Designing a small helical binder for uracil-DNA glycosylase

The starting design is a 64-residue minibinder that lays its first helix across uracil-DNA glycosylase, a DNA repair enzyme from Sulfurimonas denitrificans. The structures here are modeled, so every effect on binding is a prediction, not a measurement.

Target sequence: MIDLKIESSWREVLLDEFQKPYFNSLKEFLVGEKQKYTLYPHSSNIFAAFESTPFESVKVVILGQDPYHGVNQAHGLAFSVNDGVPPPPSLCNIFKELHDDIGCEIPKSGNLMSWAKEGVFLLNTVLSVRASEANSHKNRGWEVFTDTVIRLLSEKKENLVFILWGAPAGAKASLIDEKKHLILKAPHPSPLSSYRGFFGSKPFSKTDEYLISKGLKPVEWCI

Starting binder: MKTKKERVKEALKMIDDMMADLDRIVEEYFGAGGHSPEADRRFLRRMSKILDALEELEARVKKL

In silico complex, binder last:
Amino acid sequence: MIDLKIESSWREVLLDEFQKPYFNSLKEFLVGEKQKYTLYPHSSNIFAAFESTPFESVKVVILGQDPYHGVNQAHGLAFSVNDGVPPPPSLCNIFKELHDDIGCEIPKSGNLMSWAKEGVFLLNTVLSVRASEANSHKNRGWEVFTDTVIRLLSEKKENLVFILWGAPAGAKASLIDEKKHLILKAPHPSPLSSYRGFFGSKPFSKTDEYLISKGLKPVEWCI
Amino acid sequence: MKTKKERVKEALKMIDDMMADLDRIVEEYFGAGGHSPEADRRFLRRMSKILDALEELEARVKKL
């Protein structure tokens, strides 16, 4: 069951969206799914990215697709896994690029909460998934909701960095005003695509350079 | 009735989605160690679905 408890600054910005018919249909779908299947993340964590990074705090947006569908992996932040879970291959590659780009030690934990607290909005475009079934909640309404979130960030804020890894995330660039924000596109960090241009893309230093150029504090990326 | 421009956009989205699916399929196979009979069967089953999507894409491109 969807928990509609969402951080107050986000609630104000998204108030009208929760009232729309498509969102009610999405809620009904998810109620049925929870009765039949195990869903990830836990319902209390579906909006964890919003809770962890208030609307006013957002400086950087990193888009994921849907949550990890394995046991105990997802906790509501894109690419992040719970403490004690080994980082998945894509996250290992993200950490390798972090090290090569700005010199951070390779994190031992895959929990990216420290990034969220620094203003990195780790948003999956689909916020739930059936256990063991990637993309099982695709095209059920989450994308309409998260597209609105991206659009509102672009419209209401300035000088954000949008990090878009892989082709579906890159397609979201059309929702973003590139005159107001920095868009960093690169191939996906997965083992398949990482050597096709993700490694060497330097998203962390490029983000910090942009923020500094706008008089803003850089992100503390080292975990 | 969909325009040619709209049909091209839909085909491009199918390509984007297949690229994302391939990324995920490979990541999960590597994450599972990539050698158990169960992991191999799941990998091949998912790759077969990518081939199905490619056949559908080919049919759509032939109609552009």

Along that helix, binder D16, M19 and A20 cover target A167 and P168, while binder K13 and D17 lie near target K138. Binder D21 and R24 hydrogen-bond to target N135, and R24 forms a salt bridge with target D66. Binder D23 bonds to target S190 and S193, E27 to target S90, and E28 to target H69. Binder V26 and F30 rest on target L192 and P191, respectively.

Each step makes swaps in the parent sequence, the best design so far. Residues numbered 65 or higher belong to the target, and all others mentioned belong to the binder.

Step 1. What happens with V26→Y and E27→H?

Result: Computed binding goes down sharply. The parent's valine touches target L192 and its glutamate bonds to S90, but the variant cannot be placed reliably. A crowding ring, the lost carboxylate or both could be responsible.

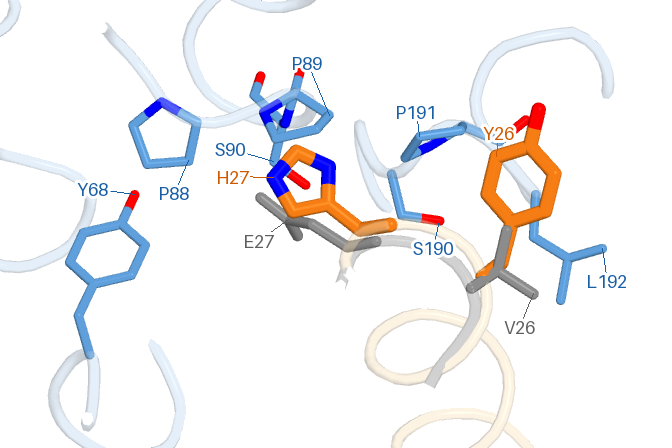
V26→Y and E27→H are overlaid on the parent's pose near target S90 and L192, with old side chains gray, new ones orange and target residues blue. The close-ups each come from a single predicted structure, whose polar contacts are dashed; only those that persist from model to model count as bonds in the text.

Step 2. How do D21→S and V26→W fare?

Result: The variant is predicted to bind far worse, and its position is uncertain. Serine may fall short of target N135, which aspartate reaches, and tryptophan may be too large for valine's place beside L192.

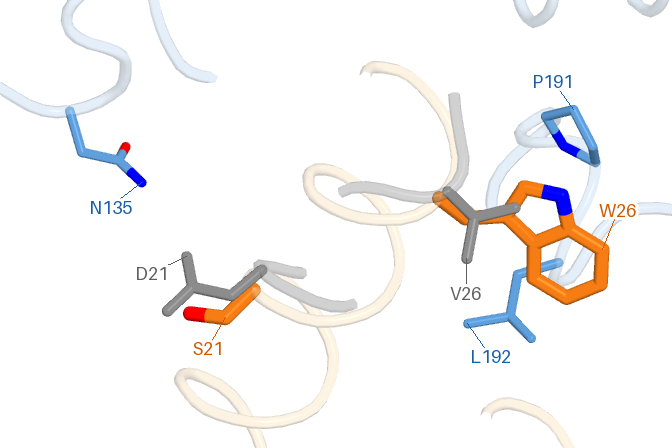
D21→S and V26→W appear with target N135, P191 and L192.

Step 3. What follows from A20→G and V26→A?

Result: This design is a better predicted binder. Alanine still meets target L192, while glycine only grazes P168 and Q65. Binder R24 trades its bond to N135 for one to the P67 backbone, and K13 no longer sits near the like charge of K138. Smaller side chains may let the helix settle more comfortably, though neither swap can be credited alone. Both enter the parent sequence.

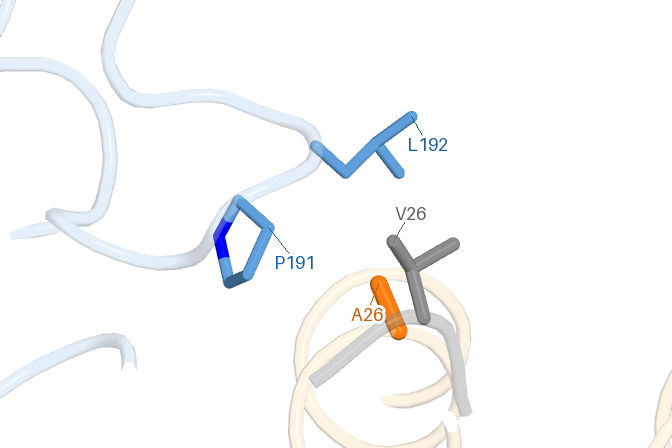
V26→A is shown beside target P191 and L192.

Step 4. What do D16→N and L22→S do?

Result: Predicted binding falls steeply. In the parent, D16 leans on target A167 and L22 just brushes L192; the variant has no dependable placement. Those modest contacts explain little, although losing leucine could weaken the binder's own core.

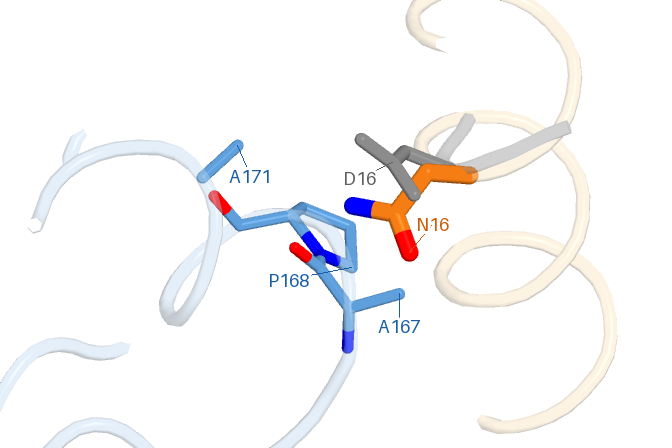
D16→N is overlaid on the parent's pose near target A167, P168 and A171.

Step 5. How does the design respond to R24→K and A26→K?

Result: It becomes a much poorer predicted binder, with no clear docking position. Lysine keeps the positive charge but lacks the branched head that arginine offers for hydrogen bonding to target D66 and P67. At position 26, a long charged chain may also suit the hydrophobic L192 poorly.

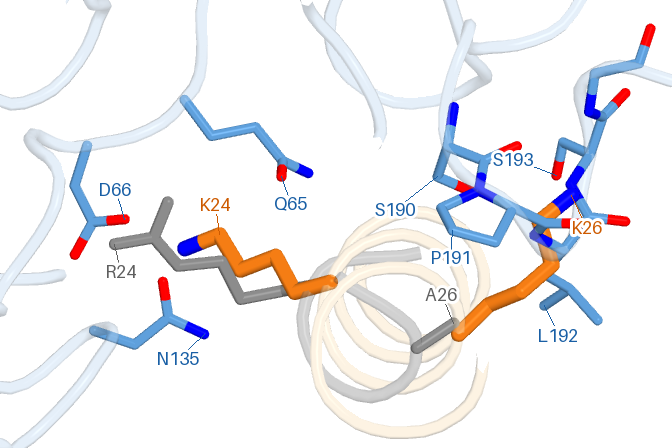
R24→K and A26→K are overlaid on the parent's pose near target D66 and L192.

Step 6. What is the effect of R24→P and E27→D?

Result: Computed binding goes down. Aspartate retains glutamate's contacts with target P89 and S90, whereas proline gives up arginine's bonds to D66 and P67 and merely skims Q65. Proline also disrupts helical hydrogen bonding, making it the likelier cause.

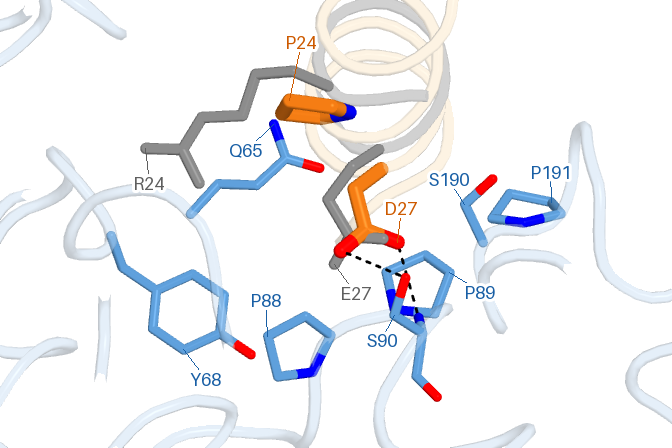
R24→P and E27→D appear with target Q65, P89 and S90.

Step 7. What comes of E27→R and E28→P?

Result: The design is predicted to bind much worse, and no trustworthy arrangement emerges. Arginine cannot accept hydrogen bonds from target S90 as glutamate can. Proline removes the side chain that bonds to H69 and may distort the helix.

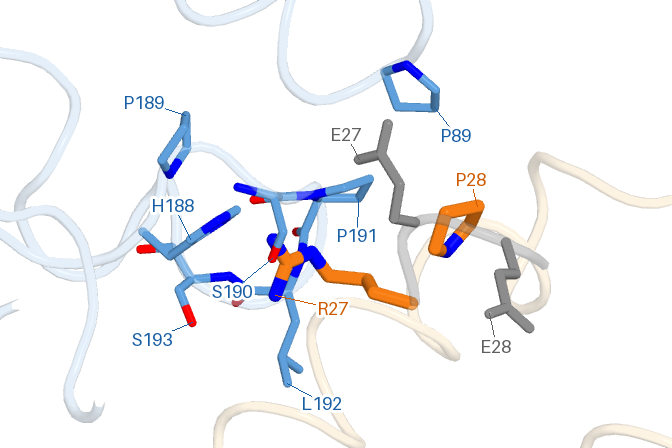
E27→R and E28→P are overlaid on the parent's pose near target P89, S190 and P191.

Step 8. What happens with E27→D and E28→D?

Result: Computed binding goes up greatly. Both acids shorten by one carbon yet keep their hydrogen bonds, D27 to target S90 and D28 to H69, although the packing against H69 goes. Binder F30 now also meets P89, and M47 and L51 of the second helix close against L192. Shorter side chains may draw these hydrophobic surfaces together. Both swaps join the parent sequence.

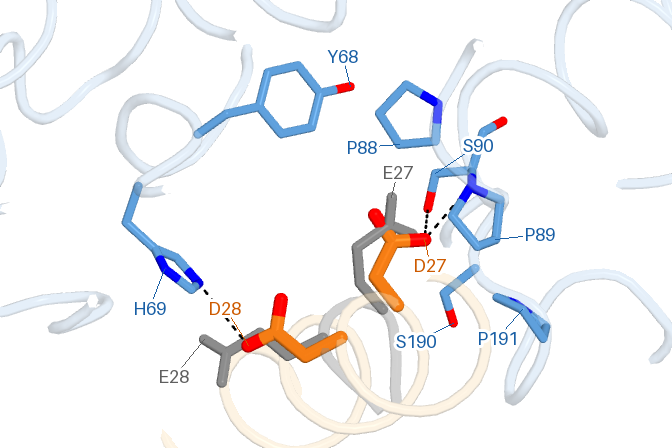
E27→D and E28→D appear with target H69, P89 and S90.

Step 9. How do R24→Q and S48→E compare with the parent?

Result: Predicted binding is about the same. Glutamine loses the salt bridge but hydrogen-bonds to target D66 and N135, and the G20 backbone gains a bond to Q65. Position 48 loses its backbone bond to R196. These changes plausibly cancel, and the parent stays.

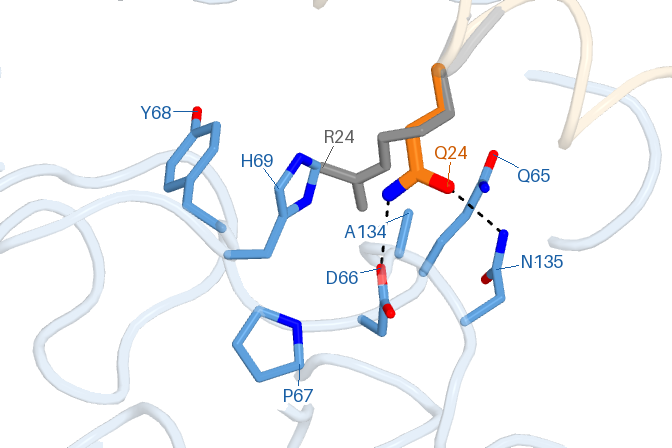
R24→Q is shown among target Q65, D66 and N135.

Step 10. What do M19→Q and L44→K do?

Result: The variant is a poorer predicted binder. Glutamine lies against target A167 as methionine does, while lysine loses leucine's faint contact with P191 and L192. Both swaps make a hydrophobic position polar, which may matter more than these small contact changes suggest.

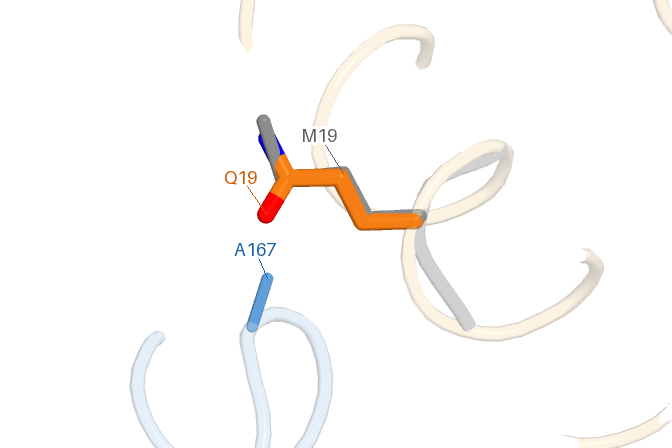
M19→Q is shown beside target A167.

Step 11. What if L44→K comes with D52→R?

Result: Computed binding drops a long way. Neither new side chain holds on to the target, and the salt bridge from D52 to R196 disappears. Binder A26 also leaves L192, and D27 leaves P89. Reversing the charge near R196 probably adds to any cost of K44.

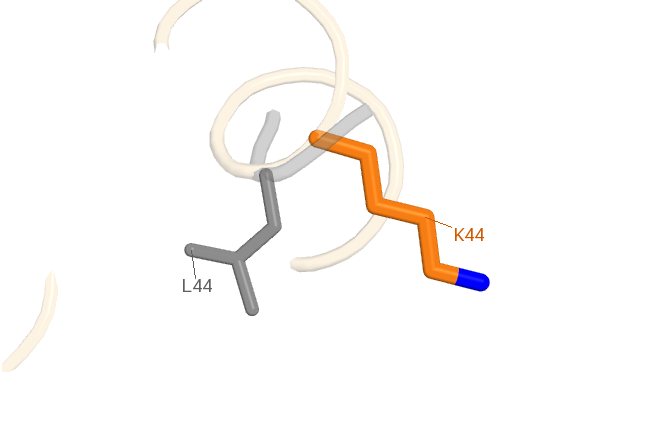
L44→K is shown with the parent overlaid on the new pose and no target residue near enough to draw.

Step 12. How do D23→S and D27→H fare?

Result: This variant is predicted to bind far worse and has no reliable placement. The parent's aspartates bond to target S190, S193 and S90. Serine may be too short to bridge the first two, and histidine may fit poorly against the third.

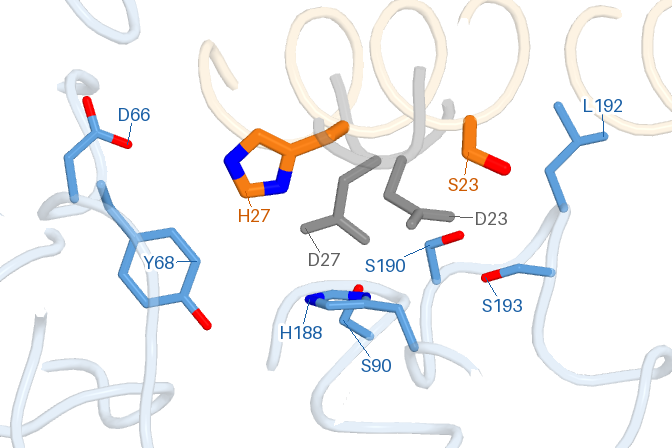
D23→S and D27→H appear with target S90, H188, S190 and S193.

Step 13. What follows from D17→L and D23→N?

Result: Computed binding holds roughly level. Asparagine preserves the contact with target H188 and the bonds to S190 and S193, suggesting that position 23 needs no charge. Position 17 stays at the fringe of the interface. Neither swap is kept.

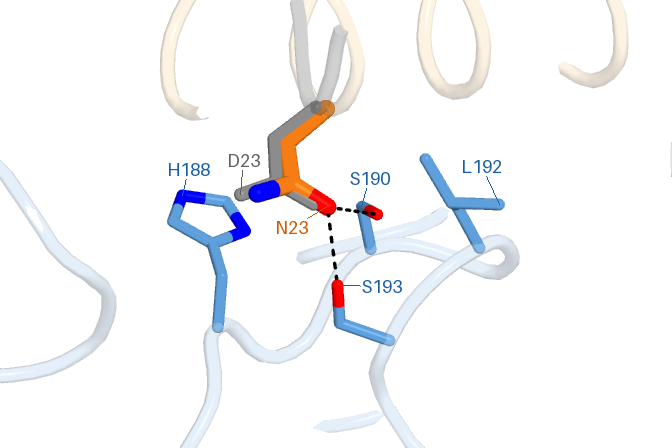
D23→N is shown with target H188, S190 and S193.

Step 14. What is the effect of K13→E and D27→E?

Result: The design is predicted to bind about as well, so the parent stands. Position 13 loses only a glancing contact with target N139, and E27 engages P89 and S90 as aspartate does. This hints that shortening position 27 does not by itself explain step 8.

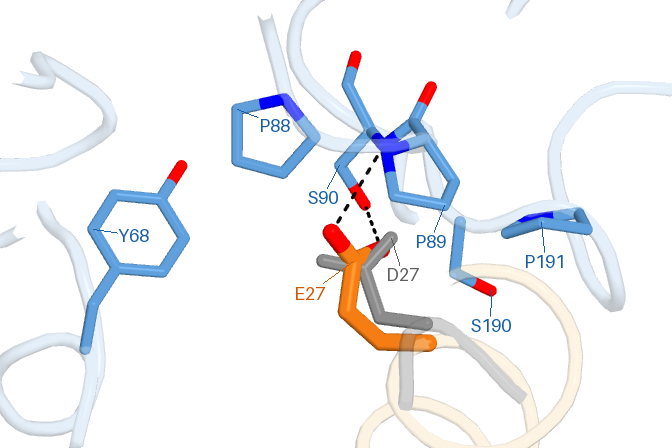
D27→E is shown with target P89, S90 and P191.

Step 15. What comes of D28→S and S48→D?

Result: Predicted binding hardly moves, and the parent remains. Serine lets go of target H69, while D48 replaces a backbone bond to R196 with a salt bridge. Binder R24 exchanges its bond to the D66 backbone for bonds to Q65 and N135. Either the gains compensate or H69 contributes little.

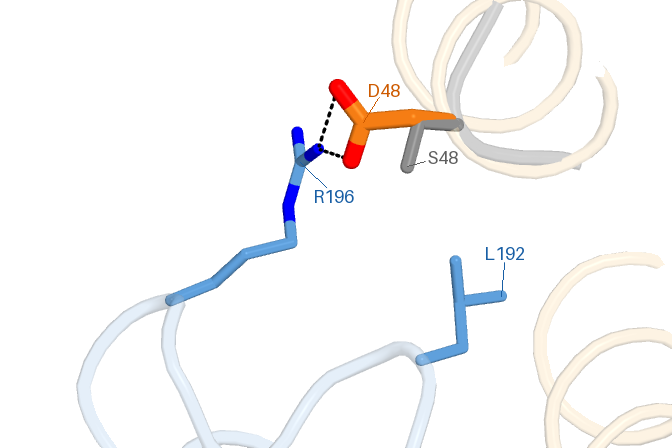
S48→D is shown beside target L192 and R196.

Step 16. How does the design respond to D16→G and D28→G?

Result: It is a comparable predicted binder, and neither swap carries forward. Contact with target A167 fades at position 16, the H69 bond vanishes, and R24 rearranges as in step 15. With no new salt bridge to compensate, the H69 bond looks dispensable.

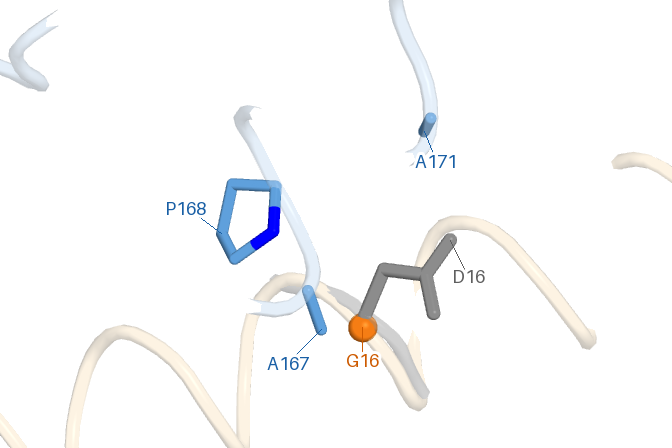
D16→G is shown near target A167, P168 and A171.

Step 17. What happens with D23→Y and D27→E?

Result: Computed binding is essentially unchanged, leaving the parent in place. Tyrosine gives up the bonds to target S190 and S193 but lies against G166, H188 and S190 and bonds to the A167 backbone, apparently an even trade. E27 maintains the bonds to S90.

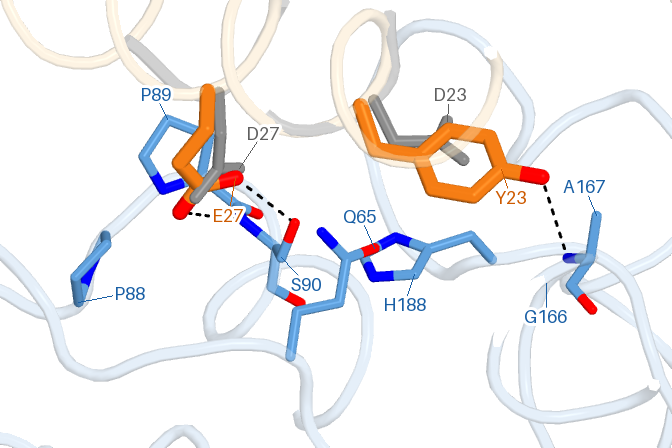
D23→Y and D27→E appear with target S90, G166, A167 and H188.

Step 18. What do R24→S and M47→I do?

Result: The variant is predicted to bind much like the parent, which is retained. Serine loses arginine's contacts with target D66 and A134, but both it and the G20 backbone bond to Q65, perhaps making up the difference. Isoleucine takes over methionine's contact with L192.

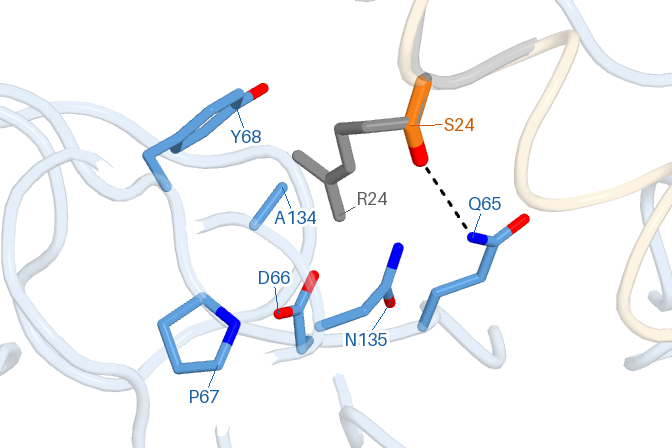
R24→S is shown among target Q65, D66 and A134.

The best design overall comes from step 8. It carries A20→G, V26→A, E27→D and E28→D, and is predicted to bind far better than the start, with a confidently modeled interface.

Final binder: MKTKKERVKEALKMIDDMMGDLDRIADDYFGAGGHSPEADRRFLRRMSKILDALEELEARVKKL

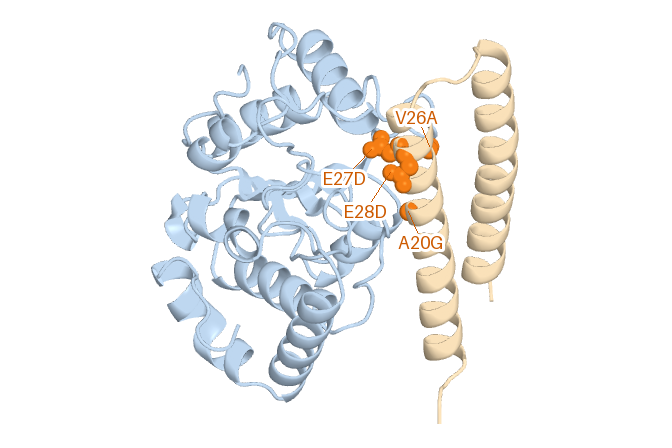
The whole complex shows the target in pale blue and the binder in pale orange, with side chains that differ from the start as orange spheres.

The predictions favor a binder that combines hydrogen bonds to the target's serines with hydrophobic cover for P89, P191 and L192. Position 27 suits either acid facing target S90. Position 23 accepts aspartate or asparagine at S190 and S193, or tyrosine with different contacts. A small residue at 26, together with F30, L51 and methionine or isoleucine at 47, supplies the cover, while D52 and E55 pair with target R196. Position 24 works with arginine, glutamine or serine bonding near Q65 and D66, and short side chains suit 20 and 28.

The predictions disfavor bulky residues at 26, histidine or arginine at 27, proline in the first helix, polar replacements at 19, 22 and 44, and a positive charge at 52. Because every swap comes paired with another, each of these preferences remains an inference.